# Designing a minibinder against ribose-5-phosphate isomerase

The target was ribose-5-phosphate isomerase from an unclassified member of the Parcubacteria group.

Target sequence: MMLFIGADHRGLLLKEEIKQFLTRKHVAFEDCGAHSLDLQDDFTDYAVAVARKVSESPADHRGIVMCGSGVGVDIVANRFPEVRCALSWEVAIVKQSREHEDINMVAIPAEHIAGSEAIAVVEAFLHTPFSKKEKYIRRIGEINELSQSK

Starting binder sequence: NEEEKREAREFAQESLRILEAIFRLANINPEAAEKYLKEKEAVLETEEFKKMSEEDRQTFRNKLEKVKRHVEKQKRRERRRRGGRGRGGRRR

Modelled complex:
């Protein structure tokens, strides 16, 4: 598994908290930015960078993206056909999304979550397996067909 | 005008949220917190800061100073925790 993480200026400090947690847990990751507090940056740049990396190996790569509300990075991520991104601030929702939707990205609303809660969401995202039940595989196939209907 | 006042207020509020996030980061990674604190301090020289009300500018300065003290406190704690102090072995 390869992990990629990105955030605009609104999520940058939460990203640093998450990176410290990942380092303490010996989890390898690539930081796709931001790397400085640029109040004029655009969340799209970082969400695209992470989504492209996840798209290279959607079964094995994972992405964590952050902005203020999480909505913008979630929208951007889901424009990539190989990406299934969940906007979440609750562990239970993330676990279910991993189990049922095989999400490979999570969007975190940095302005609406405490650091400890964000860490719990990340931990659930990284450690919850996809259930691999026939009904969930079928439904993911239906989502994939939407990207191919044109 | 009212739209410019709204935008300046939003910038001020966002800036305070960033300072609070730096405060929290210092509790776990004071070196990273210091880096971003220095970058945020540069906002004092920006046109966006100058457009803020005097009240909001003073609130920012007060918060900035509080966060600077906190980051320094956490840096001293980290050096002591690592056992890297070379003088006297003082505990705080």
């Amino acid at each position: 598994m390869m992990l990629f993480i990105g955030a605009d200026h609104r999520g940058l400090l939460l990203k640093e908290e998450i990176k410290q947690f990942l380092t303490r847990k010996h989890v390898a990751f690539e930081d796709c930015g931001a790397h400085s507090l640029d109040l004029q940056d655009d969340f799209t740049d970082y969400a695209v960078a992470v989504a492209r990396k996840v798209s290279e190996s959607p079964a094995d790569h994972r992405g964590i993206v952050m902005c203020g509300s999480g909505v913008g990075v979630d929208i951007v991520a889901n424009r990539f056909p190989e990406v299934r991104c969940a906007l979440s601030w609750e562990v239970a929702i993330v676990k279910q999304s991993r189990e049922h939707e095989d999400i490979n990205m999570v969007a975190i609303p940095a302005e609406h979550i405490a650091g400890s809660e964000a860490i719990a969401v990340v931990e659930a995202f990284l450690h919850t397996p996809f259930s691999k039940k026939e009904k969930y595989i079928r439904r993911i196939g239906e989502i994939n067909e939407l990207s191919q209907s044109k | 005008n009212e739209e410019e006042k709204r935008e300046a207020r939003e910038f001020a509020q966002e800036s305070l949220r960033i300072l609070e996030a730096i405060f929290r980061l210092a509790n776990i990674n004071p070196e990273a917190a210091e880096k971003y604190l220095k970058e945020k301090e540069a906002v004092l020289e920006t046109e966006e800061f100058k457009k803020m009300s005097e009240e909001d500018r003073q609130t920012f300065r007060n918060k900035l100073e509080k966060v600077k003290r906190h980051v320094e406190k956490q840096k001293r704690r980290e050096r002591r925790r690592r056992g890297g102090r070379g003088r006297g072995g003082r505990r705080r």

All structures and binding effects described here were predicted by a model, and none should be taken as an experimental result.

Trial 1. The binder received aspartate in place of Glu14 and alanine in place of Phe23, both in helix 1. The variant came out about level with the start in the prediction, so the start remained the working design. Glu14 had made a hydrogen bond to target His9 and a salt bridge with target Arg10, and the shorter aspartate kept only the bridge. Position 23 had no steady contact with either side chain. This suggested that the charge at position 14 mattered more than the hydrogen bond.

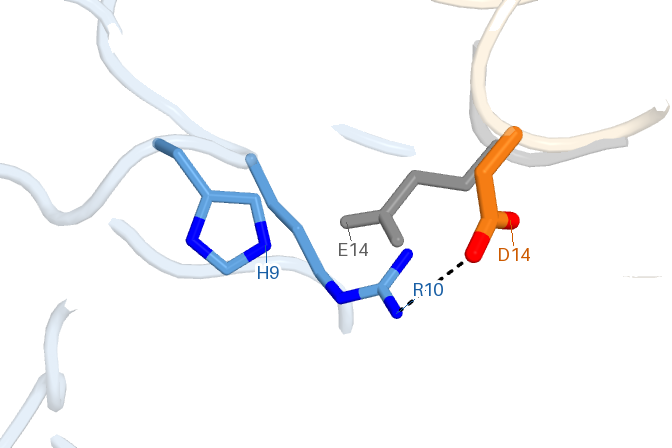
Aspartate in place of binder Glu14 near target His9 and Arg10, with the old side chain gray, the new one orange and target residues blue. In every panel, a dashed line is a polar contact in that particular model; some don't hold up in repeat predictions, and the text doesn't count them.

Trial 2. Tyrosine went in place of Leu25 in binder helix 1, and leucine in place of Tyr36 in helix 2. By the model, this variant was far less likely to bind. Leu25 had rested against target Glu16 and Glu17, while Tyr36 had covered target Leu12, Leu13, Glu16 and Leu37 and hydrogen-bonded to Glu16. The variant could not be placed reliably. Removing a ring from that leucine patch was a plausible cause, although neither mutation was tested alone.

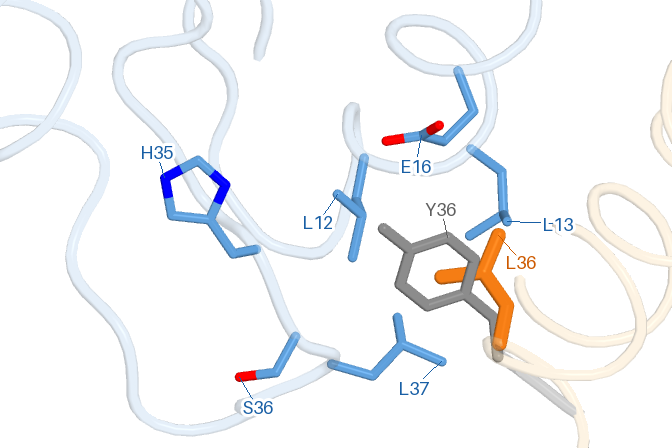
Leucine in place of binder Tyr36, overlaid on the earlier pose, with target Leu12, Leu13, Glu16 and Leu37.

Trial 3. With threonine in place of Ile28 and lysine in place of Tyr36, the binder fell far behind in the prediction. Ile28, at the end of helix 1, had lain against target Glu17 and Gln20. No dependable complex emerged. Both mutations reduced nonpolar surface, and lysine would probably have brought a charge up against the target's leucines.

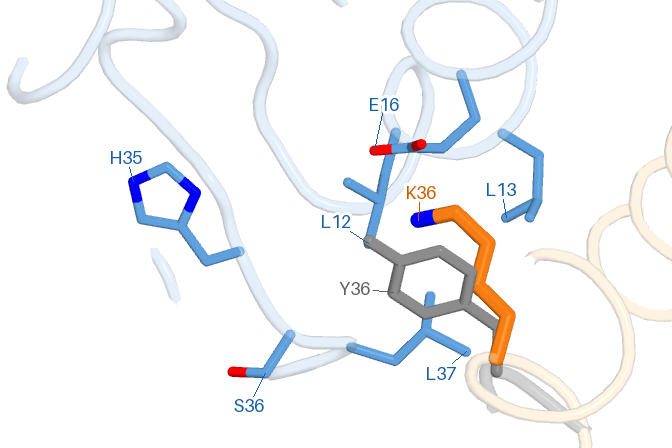
Lysine in place of binder Tyr36, overlaid on the earlier pose, with target Leu12, Leu13, Glu16 and Leu37.

Trial 4. The binder took aspartate in place of Glu14, phenylalanine in place of Tyr36 and glutamine in place of Glu39. It came out behind in the prediction. Asp14 only grazed target Arg10, Phe36 kept the packing but lacked the hydroxyl that had bonded to target Glu16, and binder Leu25 lost touch with target Glu17. In helix 2, Gln39 preserved glutamate's contact with target Ser36 and its hydrogen bond to the backbone of target Leu37. Several small losses may have added up.

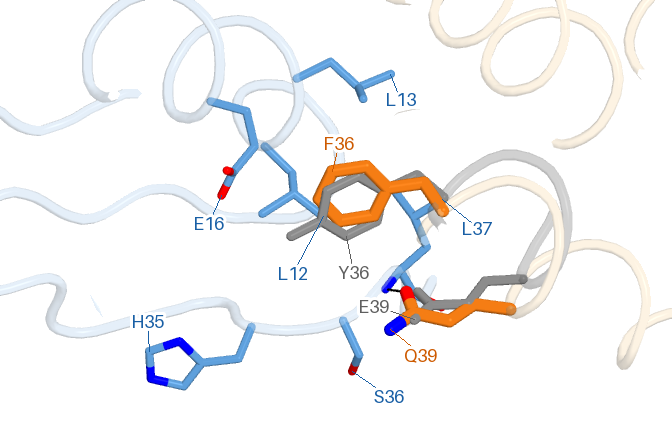
Phenylalanine in place of binder Tyr36 and glutamine in place of Glu39, with target Leu13, Glu16, Ser36 and Leu37.

Trial 5. Alanine in place of Ser15, phenylalanine in place of Leu25 and phenylalanine in place of Tyr36 left the binder far less likely to bind, by the model. Ser15 in helix 1 had made no lasting contact, whereas Leu25 and Tyr36 had both met target Glu16. The new complex was too uncertain for its contacts to explain the drop.

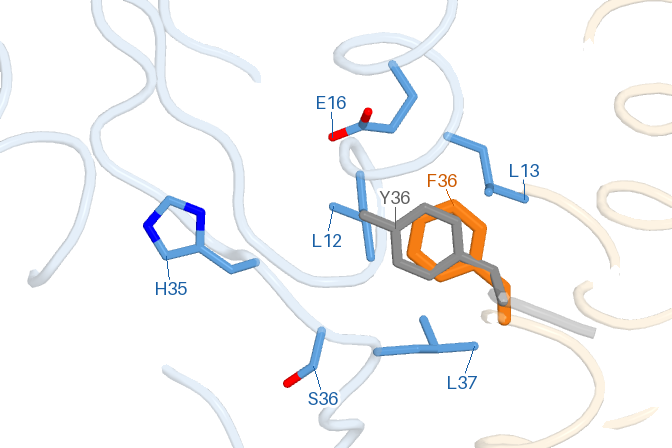
Phenylalanine in place of binder Tyr36, with target Leu12, Leu13, Glu16 and Leu37.

Trial 6. Binder helix 1 was given leucine in place of Ala21 and glycine in place of Leu25. The prediction put this pair far behind the working design. Ala21 had sat against target Leu13, and the variant found no convincing position. Leucine may have crowded that spot, while glycine removed the side chain facing target Glu16 and Glu17 and may have loosened the helix.

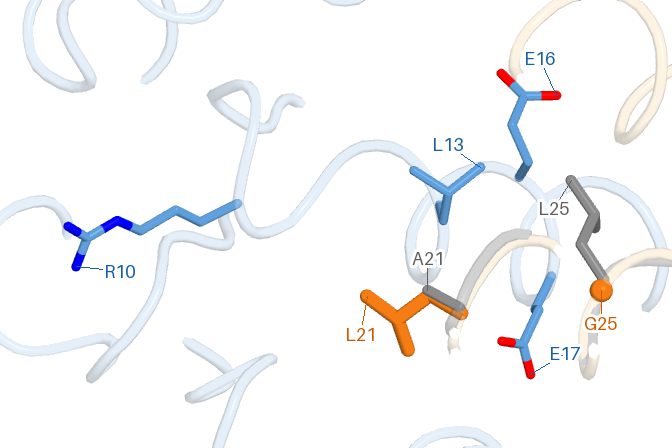
Leucine in place of binder Ala21 and glycine in place of Leu25, overlaid on the earlier pose, with target Leu13, Glu16 and Glu17.

Trial 7. The mutations were glutamate in place of Arg17, glutamine in place of Arg24 and arginine in place of Leu25, all in binder helix 1. Binding became far less likely, by the model. Arg17 and Arg24 had only brushed target Glu111 and Glu17, respectively. Arginine at position 25 might seem suited to target Glu16 and Glu17, but no reliable arrangement was found. That position may need nonpolar contact with the glutamates' carbon stems, though the other charge changes could also have hurt.

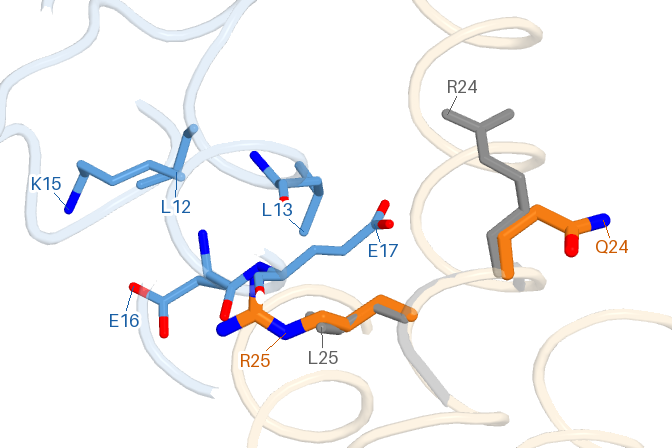
Arginine in place of binder Leu25 and glutamine in place of Arg24, overlaid on the earlier pose, with target Leu13, Glu16 and Glu17.

Trial 8. Phenylalanine in place of binder Leu25 was paired with glutamine in place of Lys35. The variant came out far behind in the prediction. From helix 2, Lys35 had donated a hydrogen bond to the backbone of target His35, in a loop. A shorter, neutral glutamine might not have held that link, but without a trustworthy complex the two mutations could not be judged separately.

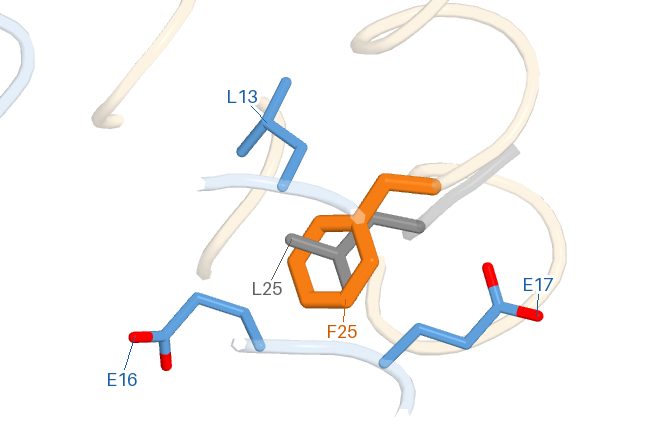
Phenylalanine in place of binder Leu25, with target Leu13, Glu16 and Glu17.

Trial 9. Carrying threonine in place of Glu14, threonine in place of Ile28 and aspartate in place of Glu39, the binder was far less likely to bind, by the model. Its placement was unresolved. Thr14 had no charge to offer target Arg10, Thr28 had less surface for target Glu17 and Gln20, and Asp39 may have fallen short of the target Leu37 backbone. Any of these could have contributed.

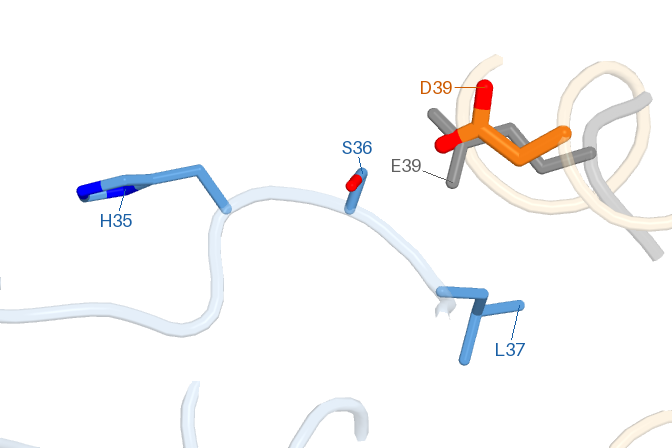
Aspartate in place of binder Glu39, with target His35, Ser36 and Leu37.

Trial 10. The binder received lysine in place of Glu14, histidine in place of Arg24 and leucine in place of Ala32. It finished far behind in the prediction. Arg24 had only skimmed target Glu17, as Ala32 in helix 2 had target Glu16. The new contacts could not be established, but the charge reversal was the likeliest problem, since lysine would repel target Arg10 where glutamate had attracted it.

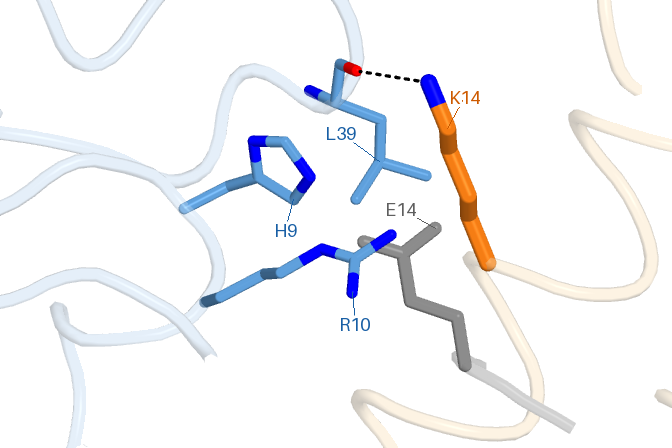
Lysine in place of binder Glu14, with target His9, Arg10 and Leu39.

Trial 11. The binder took valine in place of Phe11, phenylalanine in place of Leu25 and glutamate in place of Lys40. It came out ahead in the prediction and became the working design, with all three mutations. Val11 in helix 1 gave up the contact with target Leu39, and position 40 in helix 2 still only grazed target Leu37 and Leu39. Phe25 kept the contacts with target Glu16 and Glu17 and also reached target Leu13. The broader ring may have helped, yet it had also been present in trials 5 and 8, so its value apparently depended on the accompanying mutations.

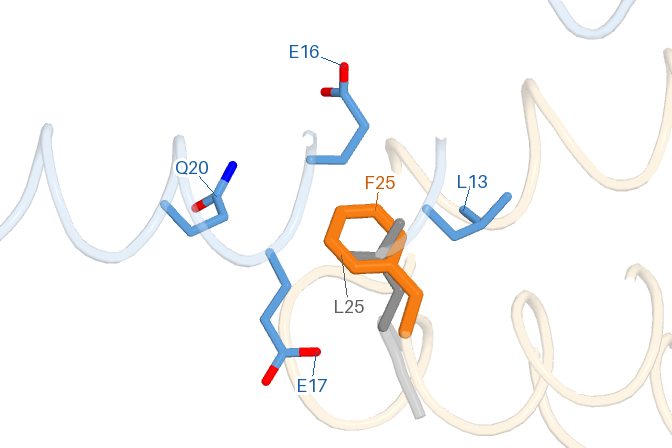
Phenylalanine in place of binder Leu25, with target Leu13, Glu16, Glu17 and Gln20.

Trial 12. Binder helix 2 was given leucine in place of Ala32 and isoleucine in place of Glu40. By the model, the variant was more likely to bind, and both mutations entered the working design. Leu32 reached target Glu16, where alanine had made no steady contact. Ile40 settled against target Leu37 and Leu39, which glutamate had hardly met, and binder Val43 gained contact with target Leu39. Larger nonpolar surfaces probably filled gaps along the helix, though neither mutation could be credited alone. The result also suggested that Leu32 had not been the main trouble in trial 10.

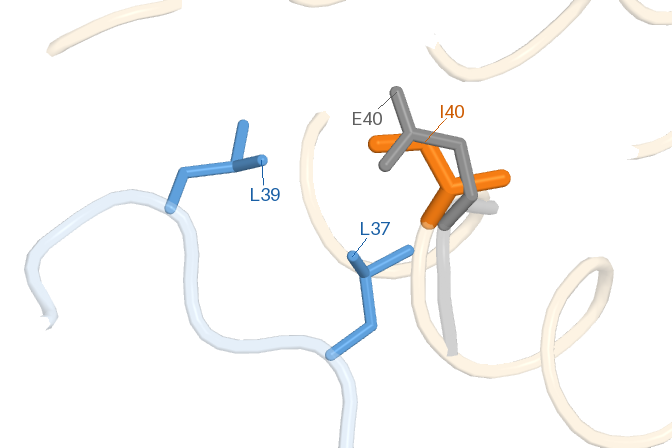
Isoleucine in place of binder Glu40, with target Leu37 and Leu39.

Trial 13. Aspartate in place of binder Glu14 and phenylalanine in place of Tyr36 left the prediction essentially unchanged, and neither was kept. Asp14 held the salt bridge with target Arg10, but lost target His9 and sat near the like charge of target Glu111. Phe36 still covered target Leu12, Leu13 and Glu16, without the hydrogen bond. Binder Arg17 lost the bridge it had by now formed with target Glu111, and binder Phe25 and Asn29 left target Gln20. These losses appeared tolerable while the acid and the ring remained.

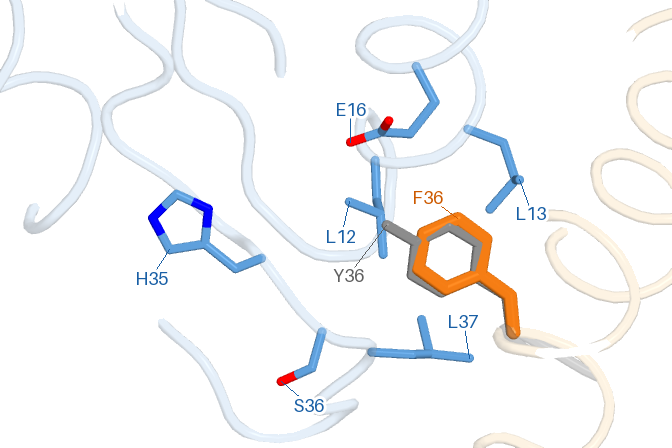
Phenylalanine in place of binder Tyr36, beside target Leu12, Leu13 and Glu16.

Trial 14. Binder helix 2 received phenylalanine in place of both Glu34 and Tyr36. The variant was about as likely to bind, by the model, and the working design stood. Position 34 made no lasting contact before or after. Phe36 again kept its packing without the bond to target Glu16, and binder Phe25 and Asn29 again lost target Gln20. The ring of Tyr36 therefore seemed more important than its hydroxyl.

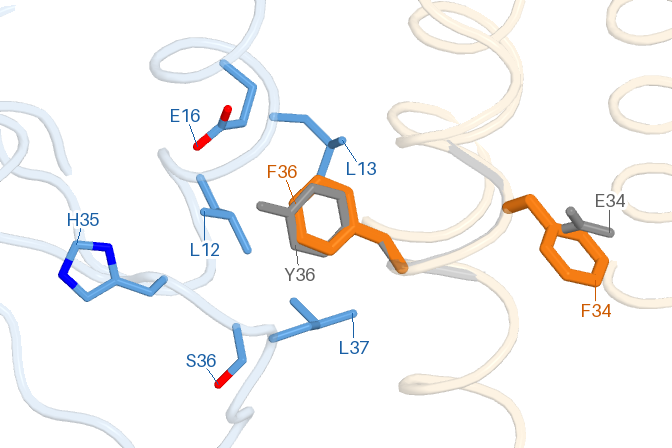
Phenylalanine in place of binder Tyr36 and Glu34, with target Leu12, Leu13, Glu16 and His35.

Trial 15. The binder carried arginine in place of Glu14, alanine in place of Ile18 and valine in place of Glu39. It dropped far behind the working design in the prediction, and no credible complex formed. Arg14 would have faced target Arg10 with a like charge, echoing trial 10. Alanine offered less surface to target Leu37 than Ile18 had, and valine's side chain could not hydrogen-bond to that leucine's backbone. The share of each mutation remained unknown.

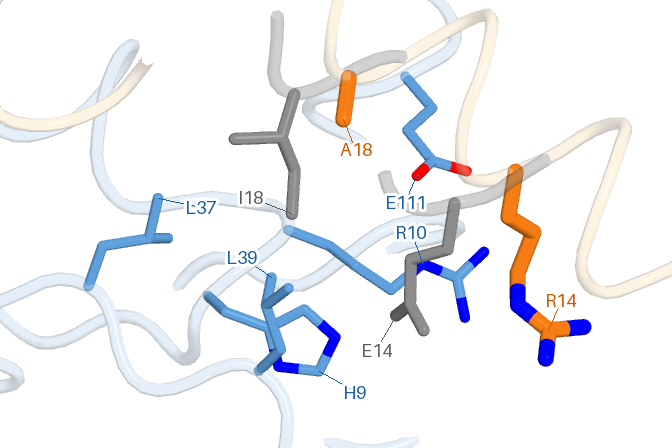
Arginine in place of binder Glu14 and alanine in place of Ile18, with target His9, Arg10 and Leu37.

Trial 16. With glutamine in place of Arg17 and tyrosine in place of Glu39, the binder was far less likely to bind, by the model. Arg17 had bridged to target Glu111 despite lying near target Arg10, whereas Gln17 scarcely reached Glu111. Tyr39 still leaned on target Ser36 and Leu37 but lost the backbone hydrogen bond. Binder Lys35 also lost its bond to target His35, and binder Asn29 and Val43 parted from target Gln20 and Leu39, respectively. Packing alone apparently could not replace the polar links.

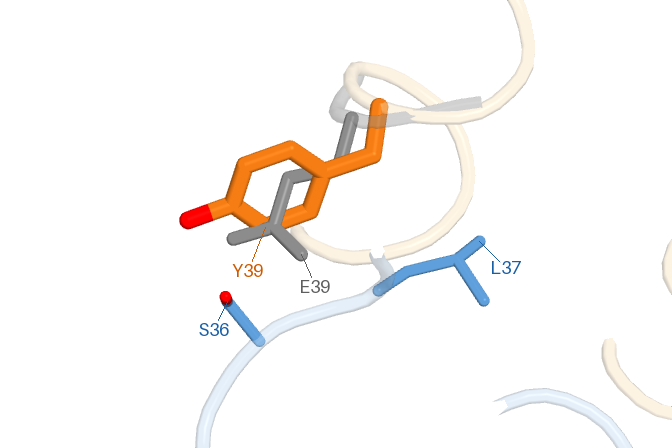
Tyrosine in place of binder Glu39, with target Ser36 and Leu37.

Trial 17. Valine went in place of binder Ile18, and methionine in place of Tyr36. The prediction placed the variant far behind, with no dependable binding arrangement. Ile18 had touched target Leu37, and Tyr36 had spanned target Leu12, Leu13 and Glu16. Both replacements were nonpolar, which suggested that this patch needed size and shape as well as hydrophobicity.

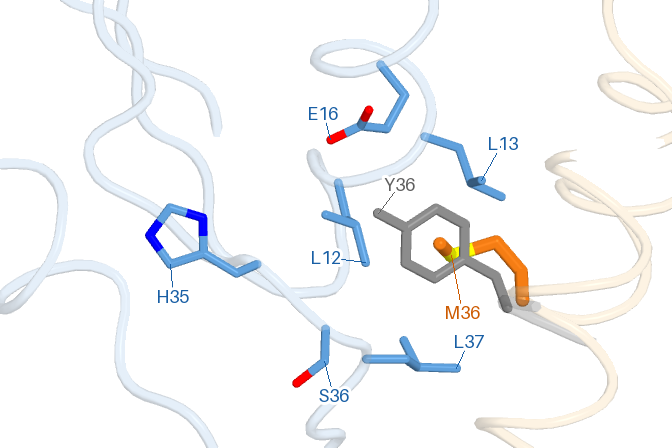
Methionine in place of binder Tyr36, with target Leu12, Leu13, Glu16 and Leu37.

Trial 18. The binder took leucine in place of Arg17 and phenylalanine in place of Glu39. By the model, binding was far less likely. Leu17 lost the salt bridge and only brushed target Glu111. Phe39 touched target Leu37 but lost both its backbone bond and the contact with target Ser36, while binder Lys35 again let go of target His35. As in trial 16, lost polar links were the probable cause, with positions 17 and 39 changed together.

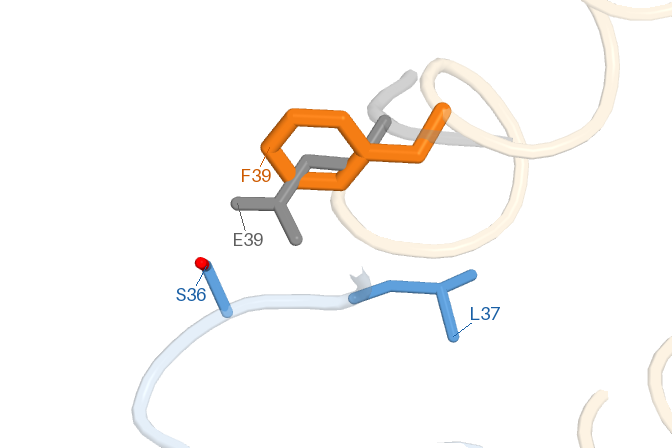
Phenylalanine in place of binder Glu39, with target Ser36 and Leu37.

The best design overall was that of trial 12, which came out far ahead of the start in the prediction and had a confidently modelled interface. It carried valine in place of Phe11, phenylalanine in place of Leu25, leucine in place of Ala32 and isoleucine in place of Lys40.

Final binder sequence: NEEEKREAREVAQESLRILEAIFRFANINPELAEKYLKEIEAVLETEEFKKMSEEDRQTFRNKLEKVKRHVEKQKRRERRRRGGRGRGGRRR

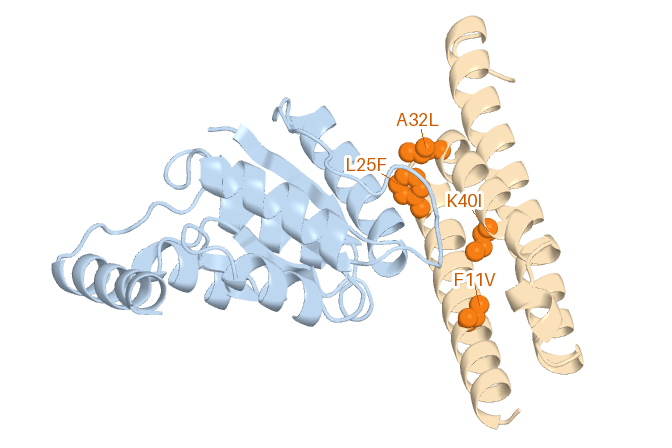
The whole final complex, with the target pale blue, the binder pale orange and side chains that differ from the start as orange spheres.

The predictions favored a binder whose two helices laid nonpolar side chains over the target's leucines. At the center, binder position 36 needed an aromatic ring over target Leu12, Leu13 and Glu16, with phenylalanine about matching tyrosine in the later trials. Binder Ile18 met target Leu37, while Ala21 and Ile22 met target Leu13. The favored combinations extended this surface, with binder Phe25, Ile28 and Leu32 along the target helix and Ile40 and Val43 against its leucine-bearing loop.

Around that core, the predictions favored an acid at binder position 14 for target Arg10, arginine at 17 for target Glu111, and lysine at 35 and glutamate at 39 for the backbone of target His35 and Leu37. They disfavored variants with a positive charge at 14, smaller residues at 18, threonine at 28, a nonaromatic residue at 36, or a shorter or aromatic residue at 39. Variants with glycine, arginine or tyrosine at 25 also fell behind, and even phenylalanine there depended on context. Every trial combined mutations, so these preferences for individual positions remained inferences.